# Shaping an antibody against a Massilia DUF4019 protein

The target is a DUF4019 domain-containing protein from unclassified Massilia, or possibly one domain of it: MKKMIATALAACVLVANPAFAQDSKALAAAHGSAQRWLKLVDKEDYSGAWDASASDVRANTPKMAWNMLLSATHLPLGQLRVRKLKSTALDAGGKRVSFEFDSEFEKDNKVLEKVTTVLDKDGAWRVTGYSVSAD

The starting binder is an antibody Fv, made of heavy-chain and light-chain variable domains: VH: EVQLLESGGGLVQPGGSLRLSCAASGFTFSYHAMSWVRQAPGKGLEWVSAISGFGIQIYYADSVKGRFTISRDNSKNTLYLQMNSLRDEDTAVYYCAKNGGGIGSYYFADWGQGTLVTVSS VL: DIQMTQSPSSLSASVGDRVTITCQASQDVSFNLNWYQQRPGKAPKLLIFEIDNLHTGVPSRFSGSGSGTDFTFTISSLQPEDIATYYCQQYNKGIYTFGQGTKLEIK

Co-folded model of the target and the binder:
């Protein structure tokens, strides 16, 4: 099964298809949500990032545990220098979008960040997953 | 690279106790939730217990609540399972399992070889 | 609690066949549905995580699909080394649940 990347659907762009219009709208909303969430993490506002997360994150992870995990994850990395979007994937069903970023931090300049967003119960796109993979 | 090495299995009588250990290497231990998963002879996989990277969230299957205690020592890169009041149905191979890193990773990315626990008279 | 039902419980197929295994959750598990292979005498191995992501090093003949409560695992062209038992697994609110497993044999 393949994840769909909206920008890779150039062959479908020539058609004013409502499904493509809705996919583009969903991708833009998900991307905006991921970017806003990442800005909170970059400012070390981990409590604010928790508040902005999907309902399943808030149900599964207490805010204090969340703050400890994000702080421990980012302490060895230092401050963000550069974040470049590497890939975008829309899952089947159109309710989950994953973003990968090639990121450089003060203490590690080869970091892969993965941010996963879902269409939450209230119709808003919110972050449900975040992982860091470093060389 | 990732290595998970279980130990502490053996033969024990009903009502007895055992303590399992899982020595971890090849990854940053505190970034990963850890689980114990067991498999009775000829049976399927059964999740037993999970512990978050810093030990704040701890969960148990109903079949072991009150009898088993999961813990971790991040300074020694070791996961533990204290098993008390053992019963015949606890007989199984016990696997140490490592979640994928980060938030929202609820899959077992790496597994140990397992250690056999036999509970019989 | 959430129950996971795999179908079929066992399956025989020929090399080259397309094999499909299904997994049904008693409640919506969102995207937290994963697939494992356990070869005889070995520890389980992750194949697919979060419905449709191939784990590193897993051959492209393996795939996953589905949503919510209904999930499908497919081997597009069965190989001799695919003899194993396959498990689905869900996560919800701290609790992990495996399906009962599907034993796959080569005819």
């Amino acid at each position: 099964m393949k994840k769909m990347i909206a920008t890779a659907l150039a062959a479908c762009v020539l058609v004013a298809n409502p499904a493509f219009a809705q996919d583009s709208k969903a991708l833009a909303a998900a991307h905006g949500s991921a970017q806003r969430w990442l800005k909170l993490v970059d400012k070390e506002d981990y409590s604010g990032a928790w508040d902005a997360s999907a309902s399943d994150v808030r149900a599964n992870t207490p805010k204090m545990a969340w703050n400890m995990l994000l702080s421990a994850t980012h302490l060895p990395l230092g401050q963000l220098r550069v974040r470049k979007l590497k890939s975008t994937a829309l899952d089947a069903g159109g309710k989950r979008v994953s973003f990968e970023f090639d990121s450089e931090f003060e203490k590690d300049n080869k970091v892969l960040e993965k941010v996963t967003t879902v269409l939450d119960k209230d119709g808003a796109w919110r972050v449900t997953g975040y992982s860091v993979s470093a060389d | 690279e990732v290595q998970l090495l279980e130990s502490g299995g053996g033969l024990v009588q009903p009502g007895g106790s055992l303590r399992l250990s899982c020595a971890a290497s090849g990854f940053t231990f505190s970034y990963h939730a850890m689980s114990w998963v067991r498999q009775a002879p000829g049976k399927g996989l059964e999740w037993v217990s999970a512990i978050s990277g810093f030990g704040i969230q701890i969960y148990y299957a109903d079949s072991v609540k009150g009898r088993f205690t999961i813990s971790r020592d991040n300074s020694k890169n070791t996961l533990y399972l204290q098993m008390n009041s053992l019963r015949d149905e606890d007989t199984a191979v016990y696997y140490c399992a490592k979640n994928g890193g980060g938030i929202g990773s609820y899959y077992f990315a790496d597994w140990g070889q397992g250690t056999l626990v036999t509970v019989s008279s | 609690d959430i129950q996971m039902t795999q179908s079929p419980s066992s399956l025989s197929a020929s090399v080259g066949d397309r094999v499909t295994i299904t997994c049904q959750a008693s409640q919506d598990v969102s995207f937290n549905l994963n697939w494992y292979q356990q070869r005889p005498g070995k520890a389980p191995k992750l194949l697919i995580f979060e419905i449709d992501n191939l784990h590193t090093g897993v051959p492209s003949r393996f795939s996953g699909s589905g949503s919510g409560t209904d999930f499908t695992f497919t081997i597009s062209s069965l190989q001799p080394e695919d003899i194993a038992t396959y498990y689905c697994q869900q996560y919800n609110k701290g609790i992990y649940t495996f399906g009962q497993g599907t034993k796959l044999e080569i005819k």

The site combines a largely greasy helical surface, including the target's Trp66, Met68, Leu69 and Ala72, with more polar strands around Arg96. At the start, heavy-chain loops cover the helical surface, and heavy-chain Ile103 forms a backbone-to-backbone hydrogen bond with the target's Tyr130. The light chain reaches across to Arg96 and Val118.

Every structure and outcome here is computed, and none is measured. Residues are numbered sequentially along each chain, without an antibody numbering scheme. Each mutant is built on and compared with the reference, the best design so far.

## Heavy-chain Phe54 to Met

Can a flexible side chain stand in for a ring in CDR-H2? The replacement is predicted to weaken binding. Phe54 lies against the target's Met68, Leu69 and Ala72, whereas Met only grazes Ala72. Both are hydrophobic, but the broad ring probably covers this surface better than a narrow chain can. Phe stays.

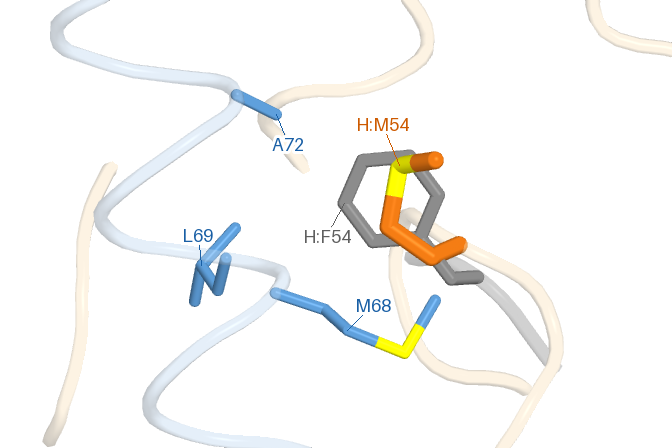
Heavy-chain Phe54 to Met near the target's Met68, Leu69 and Ala72, with the old side chain gray, the new one orange and target residues blue. Here and below, any dashes link polar atoms that lie close in one sampled model; some don't hold up in repeat predictions, and the text doesn't count them.

## Heavy-chain Tyr106 to Gln

What happens when this CDR-H3 tyrosine becomes an amide? The mutant ranks far lower, and no convincing model of the complex emerges. Tyr106 only brushes the target's Asn60 and Thr61, too little contact to explain the drop. Its ring may instead help hold the loop in shape.

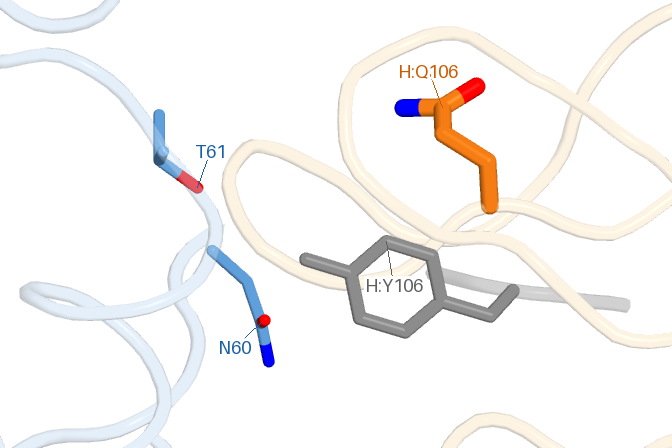
Heavy-chain Tyr106 to Gln, with the target's Asn60 and Thr61.

## Heavy-chain Tyr106 to Arg

How does a long, positive side chain fare at the same position? It is expected to make a weaker binder. Arg skims the target's Asp56, Val57 and Thr128, and the antibody shifts. Heavy-chain Tyr31 picks up the target's Val132 but loses its packing and hydrogen bond with Ala72, while heavy-chain Phe54 leaves Met68. This again suggests that Tyr106 helps position its neighbors, and it remains.

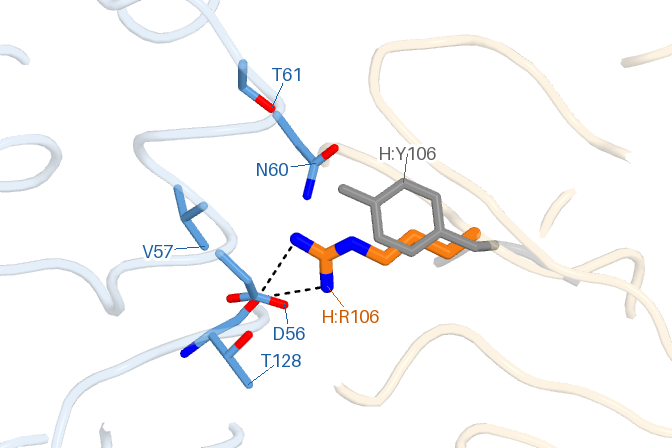
Heavy-chain Tyr106 to Arg, with the target's Asp56, Val57, Asn60, Thr61 and Thr128.

## Heavy-chain Gly53 to Pro, light-chain Asn32 to Tyr and Asn92 to His

What do three larger side chains do together? They are predicted to strengthen binding, and this mutant becomes the reference.

None of the original residues holds a steady contact with the target. Now heavy-chain Pro53 rests on the target's Leu69, and light-chain Tyr32 packs against Asp56 while hydrogen bonding to it and Thr128. Light-chain His92 makes no lasting contact. Heavy-chain Tyr31 also trades Ala72 for a hydrogen bond to the target's Val132 backbone. A nonpolar ring on leucine and a hydroxyl beside aspartate are both sensible matches, but the credit cannot be divided among the replacements.

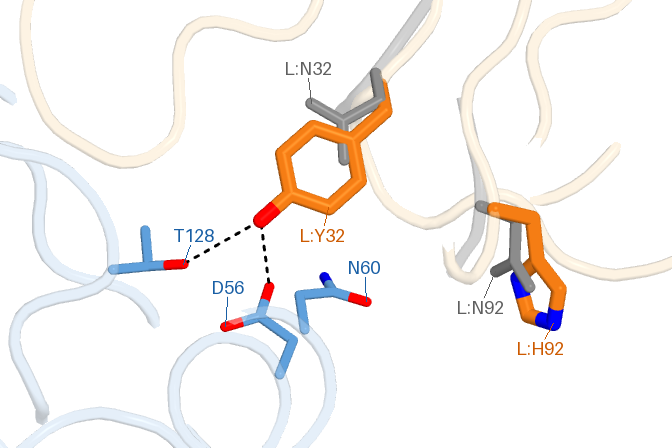
Light-chain Asn32 to Tyr and Asn92 to His, with the target's Asp56, Asn60 and Thr128.

## Heavy-chain Pro53, Tyr59 and Tyr106 to Glu

How does the interface respond to three glutamates? The mutant ranks far lower, with no reliable placement on the target. In the reference, Pro53 packs on the target's Leu69, and both tyrosines lightly touch Asn60. Charge beside a leucine is plausibly costly, and losing Tyr106 has already hurt on its own, though no single cause is isolated. None of the three is kept.

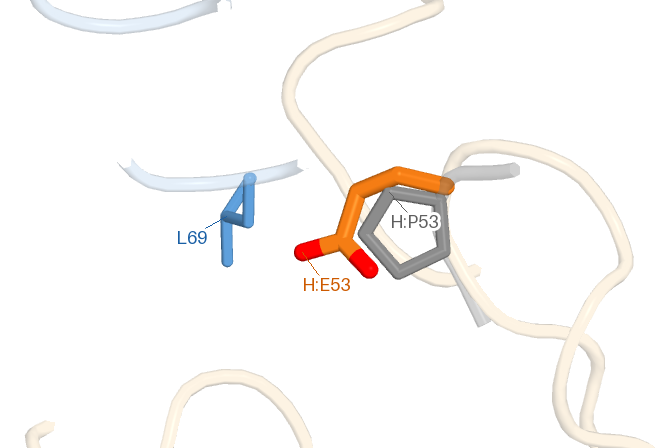
Heavy-chain Pro53 to Glu, laid onto the reference pose beside the target's Leu69.

## Heavy-chain Tyr31 to Leu

Does a smaller, nonpolar residue suit this spot in CDR-H1? The mutant is expected to be a stronger binder and takes over as the reference. Tyr31 packs on the target's Leu69 and Thr73 and hydrogen bonds to the Val132 backbone. Leu gives up that bond, keeps the packing and adds Ala72. A close fit to the helix seems to be worth more here than the polar contact.

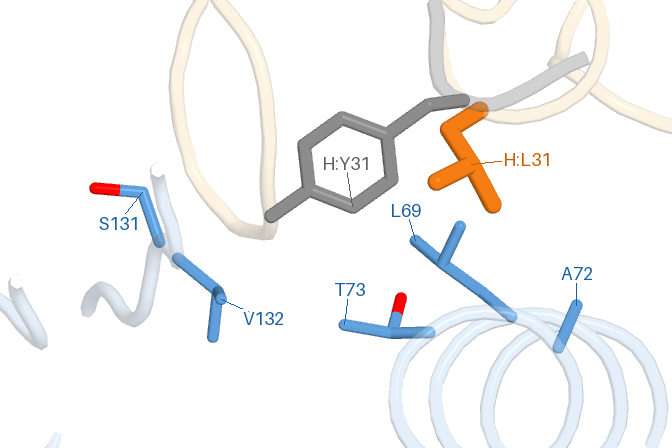
Heavy-chain Tyr31 to Leu, with the target's Leu69, Ala72, Thr73, Ser131 and Val132.

## Heavy-chain Leu31 to Met

And what if that leucine becomes methionine? Predicted binding weakens sharply, so Leu stays. Met touches the same target residues, Leu69, Ala72 and Thr73. Elsewhere, heavy-chain Ile56 loses the target's Ala65, while heavy-chain Ile103 gains Leu70 and light-chain Ser30 bonds to Asp56. These changes do not account for so large a fall. Leucine's compact, branched shape may simply fit better.

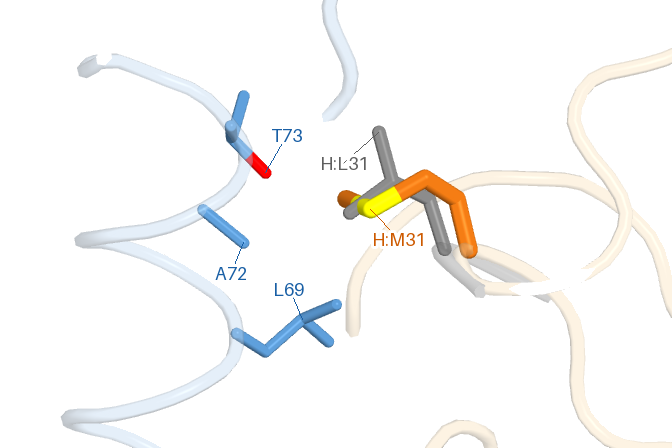
Heavy-chain Leu31 to Met, with the target's Leu69, Ala72 and Thr73.

## Light-chain Ser30 to Gly

Does removing this small CDR-L1 side chain matter? The ranking is about the same, and the reference keeps Ser. Neither residue has a steady contact with the target, which fits the neutral result. Neighboring light-chain Phe31 exchanges the target's Thr128 for Lys95, and heavy-chain Ile103 adds packing on Tyr130, to no clear net effect.

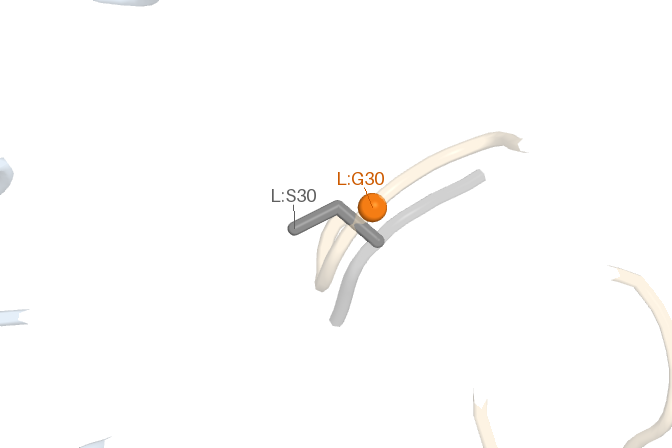
Light-chain Ser30 to Gly, with no target residue close enough to be drawn.

## Heavy-chain Leu31 to Met, Phe54 to Leu and Ile103 to Leu

Are these hydrophobic residues interchangeable with similar ones? The mutant is expected to be a much weaker binder and is set aside. It has no trustworthy pose, so there are no new contacts to read. In the reference, all three positions meet the target's Leu69, with Phe54 also covering Met68 and Ile103 reaching Trp66. Reshaping them together may spoil that shared fit, although Met31 alone is already very costly.

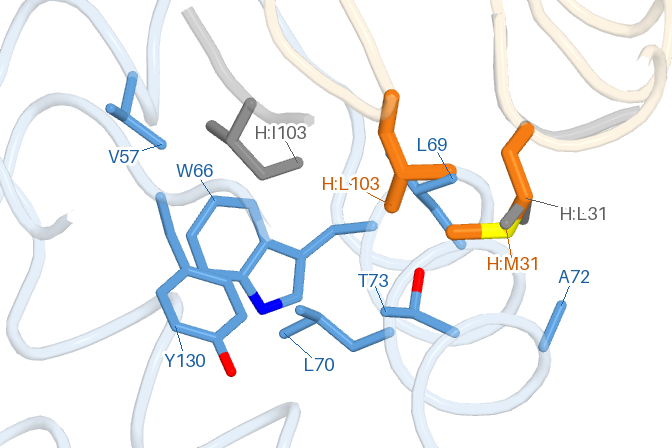
Heavy-chain Ile103 to Leu and Leu31 to Met, laid onto the reference pose with the target's Val57, Trp66, Leu69, Leu70, Ala72, Thr73 and Tyr130.

## Heavy-chain Gly101 to Arg and Tyr106 to Asn, light-chain Phe31 to Met

What comes of changing CDR-H3 and CDR-L1 together? The mutant ranks far below the reference and is dropped.

Where heavy-chain Gly101 just grazes the target's Ser131, Arg packs on Val132 and bonds to its backbone. But heavy-chain Asn106 loses the tyrosine's packing on the target's Asn60. Light-chain Met31 keeps the target's Thr128 and gains Thr116, while giving up Arg96 and Val118. Losing the aromatic rings may outweigh whatever the arginine adds.

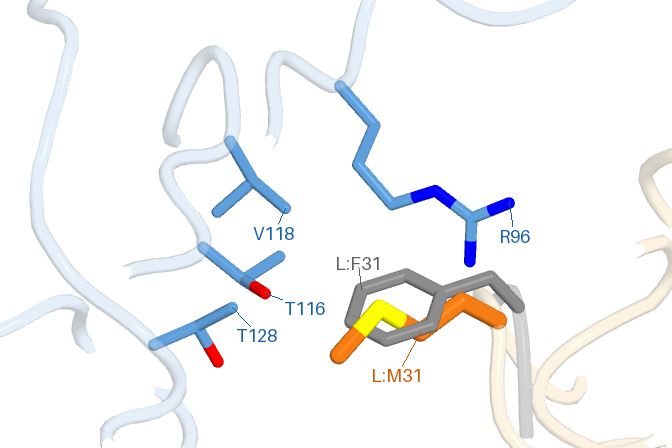
Light-chain Phe31 to Met, with the target's Arg96, Thr116, Val118 and Thr128.

## Heavy-chain Ile103 to Tyr

How does an aromatic ring do in the middle of CDR-H3? It is predicted to weaken binding greatly, and Ile is retained. Tyr preserves the backbone bond to the target's Tyr130 and the packing on Trp66. It also reaches Val57, Thr61 and Thr128, hydrogen bonding to Thr61, but lets go of Leu69. Touching more of the target is no guarantee of a better fit: this space probably suits a compact aliphatic group more than a bulky, polar-tipped ring.

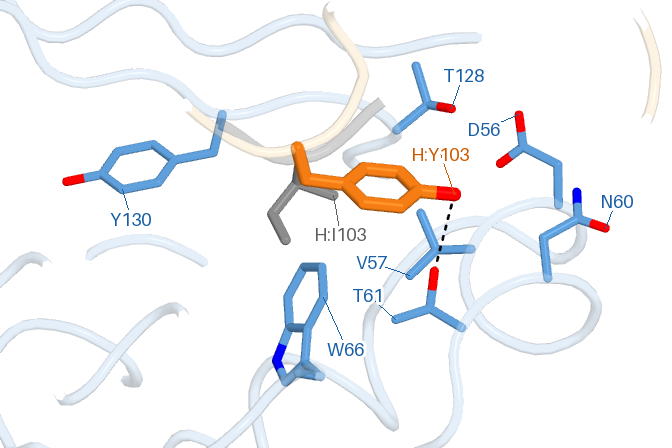
Heavy-chain Ile103 to Tyr, with the target's Asp56, Val57, Asn60, Thr61, Trp66, Thr128 and Tyr130.

## Heavy-chain Gly102 to Ser

Is there room for a small side chain next door? The mutant ranks lower, so Gly stays. Gly102 lightly touches the target's Leu69, Tyr130 and Ser131. Ser extends these glancing contacts to Thr73 and Val132 without forming a hydrogen bond, and heavy-chain Ile103 gains the target's Leu70. The contacts give no clear cause, but glycine may allow a close approach or a backbone bend that serine disfavors.

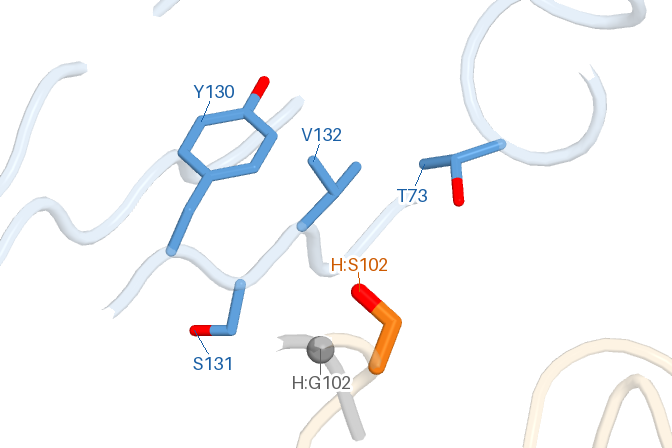
Heavy-chain Gly102 to Ser, with the target's Thr73, Tyr130, Ser131 and Val132.

## Heavy-chain Leu31 to Met, light-chain Phe31 to Trp and Tyr91 to Gln

How does methionine fare alongside two light-chain replacements? The result is expected to be a far weaker binder, and the reference stands.

Heavy-chain Met31 again keeps leucine's partners. Light-chain Trp31, despite its size, holds on to the target's Val118 but loses Arg96 and Thr128. Light-chain Gln91 only brushes the target's Asn60, where Tyr packs against it, though light-chain Lys93 gains a hydrogen bond there. Since Met31 causes a large drop by itself, the light-chain replacements cannot be judged separately.

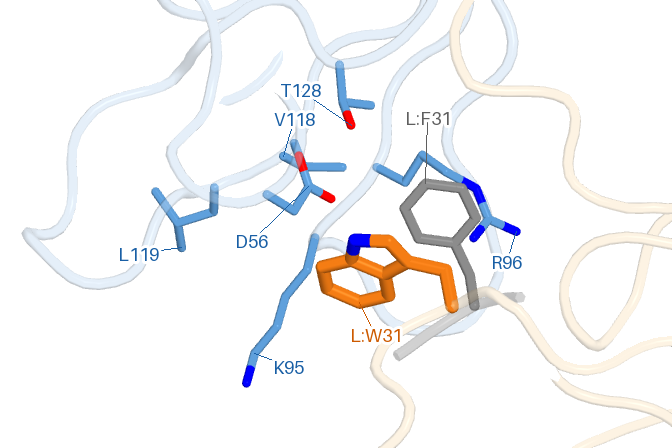
Light-chain Phe31 to Trp, with the target's Asp56, Lys95, Arg96, Val118, Leu119 and Thr128.

## Heavy-chain Ala33 to Ile, light-chain Asn53 to Arg and Tyr91 to His

What follows from putting arginine in CDR-L2, with isoleucine and histidine elsewhere? The combination is predicted to strengthen binding and becomes the reference.

Light-chain Asn53 hydrogen bonds to the target's Lys3. Arg instead lies against the target's Arg96 and bonds to Ser98 and Thr116. That brings like charges together, but arginines can stack, and nearby light-chain Asp52 may offset the repulsion. Asp52 also gains a bond to the target's Ala92 backbone, while light-chain Phe31 trades Thr128 for Ala92 and Lys95.

Heavy-chain Ile33, like Ala, makes no steady target contact, and light-chain His91 loosens the packing on the target's Asn60. Heavy-chain Leu31 loses the target's Thr73. The new contacts on the strands are a plausible source of the gain, though no replacement is tested alone.

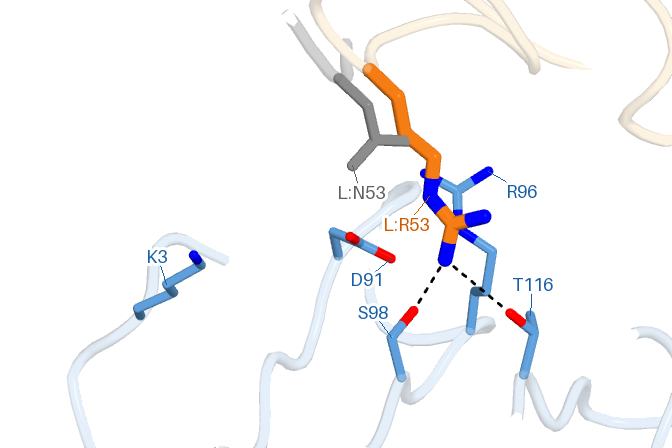
Light-chain Asn53 to Arg, with the target's Lys3, Asp91, Arg96, Ser98 and Thr116.

## Heavy-chain Phe54 to Leu, light-chain Asp52 to Pro and Arg53 to Tyr

What if the charged pair in CDR-L2 turns neutral and Phe54 shrinks? This mutant ranks far lower and is not carried forward.

Light-chain Pro52 removes an unfavorable pairing with the target's Asp91, but also the salt bridge to Arg96 and the bond to Ala92. Light-chain Tyr53 still packs on the target's Arg96 and bonds to Ser98, exchanging Thr116 for Asp91. Heavy-chain Leu54 keeps the target's Met68 but loses Ala72, while heavy-chain Ile56 and Gln57 lose contacts with Ala65 and Asn60. Losses on both sides of the site probably outweigh the relief of like charges.

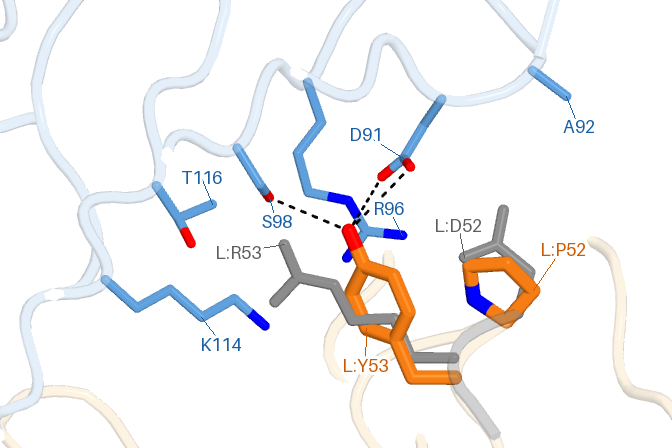
Light-chain Arg53 to Tyr and Asp52 to Pro, with the target's Asp91, Ala92, Arg96, Ser98, Lys114 and Thr116.

## What this target wants from a binder

The best design carries heavy-chain Leu31, Ile33 and Pro53 with light-chain Tyr32, Arg53, His91 and His92. It ranks far above the start, and its interface is modelled with confidence.

Its sequence is: VH: EVQLLESGGGLVQPGGSLRLSCAASGFTFSLHIMSWVRQAPGKGLEWVSAISPFGIQIYYADSVKGRFTISRDNSKNTLYLQMNSLRDEDTAVYYCAKNGGGIGSYYFADWGQGTLVTVSS VL: DIQMTQSPSSLSASVGDRVTITCQASQDVSFYLNWYQQRPGKAPKLLIFEIDRLHTGVPSRFSGSGSGTDFTFTISSLQPEDIATYYCQQHHKGIYTFGQGTKLEIK

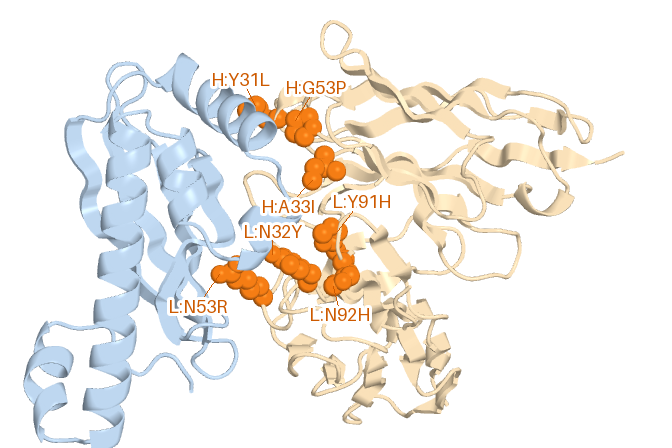
The final complex, with the target pale blue, the binder pale orange and the side chains that differ from the start as orange spheres.

On the helical surface, the predictions favor hydrophobic side chains of particular shapes. Heavy-chain Leu31, Pro53, Phe54 and Ile56 cover the target from Met64 to Ala72. Heavy-chain Ile103 sits against the target's Trp66, Leu69 and Leu70 and pairs its backbone with Tyr130. In the same loop, glycine is preferred at 102 and tyrosine at 106, despite their modest contacts.

Around the polar residues, the favored design mixes packing with hydrogen bonds. Heavy-chain Gln57 bonds to the target's Asn60 backbone, and light-chain Tyr32 to Asp56. Light-chain Phe31, Asp52 and Arg53 surround the target's Arg96, with Arg53 reaching Ser98 and Thr116. Support for these residues comes from modelled contacts and combined replacements, so their individual worth is less certain.

The predictions argue against methionine at heavy-chain 31 or 54, tyrosine at 103, serine at 102, and glutamine or arginine at 106. They also caution against choosing a replacement just because it touches more residues or keeps the same chemical class.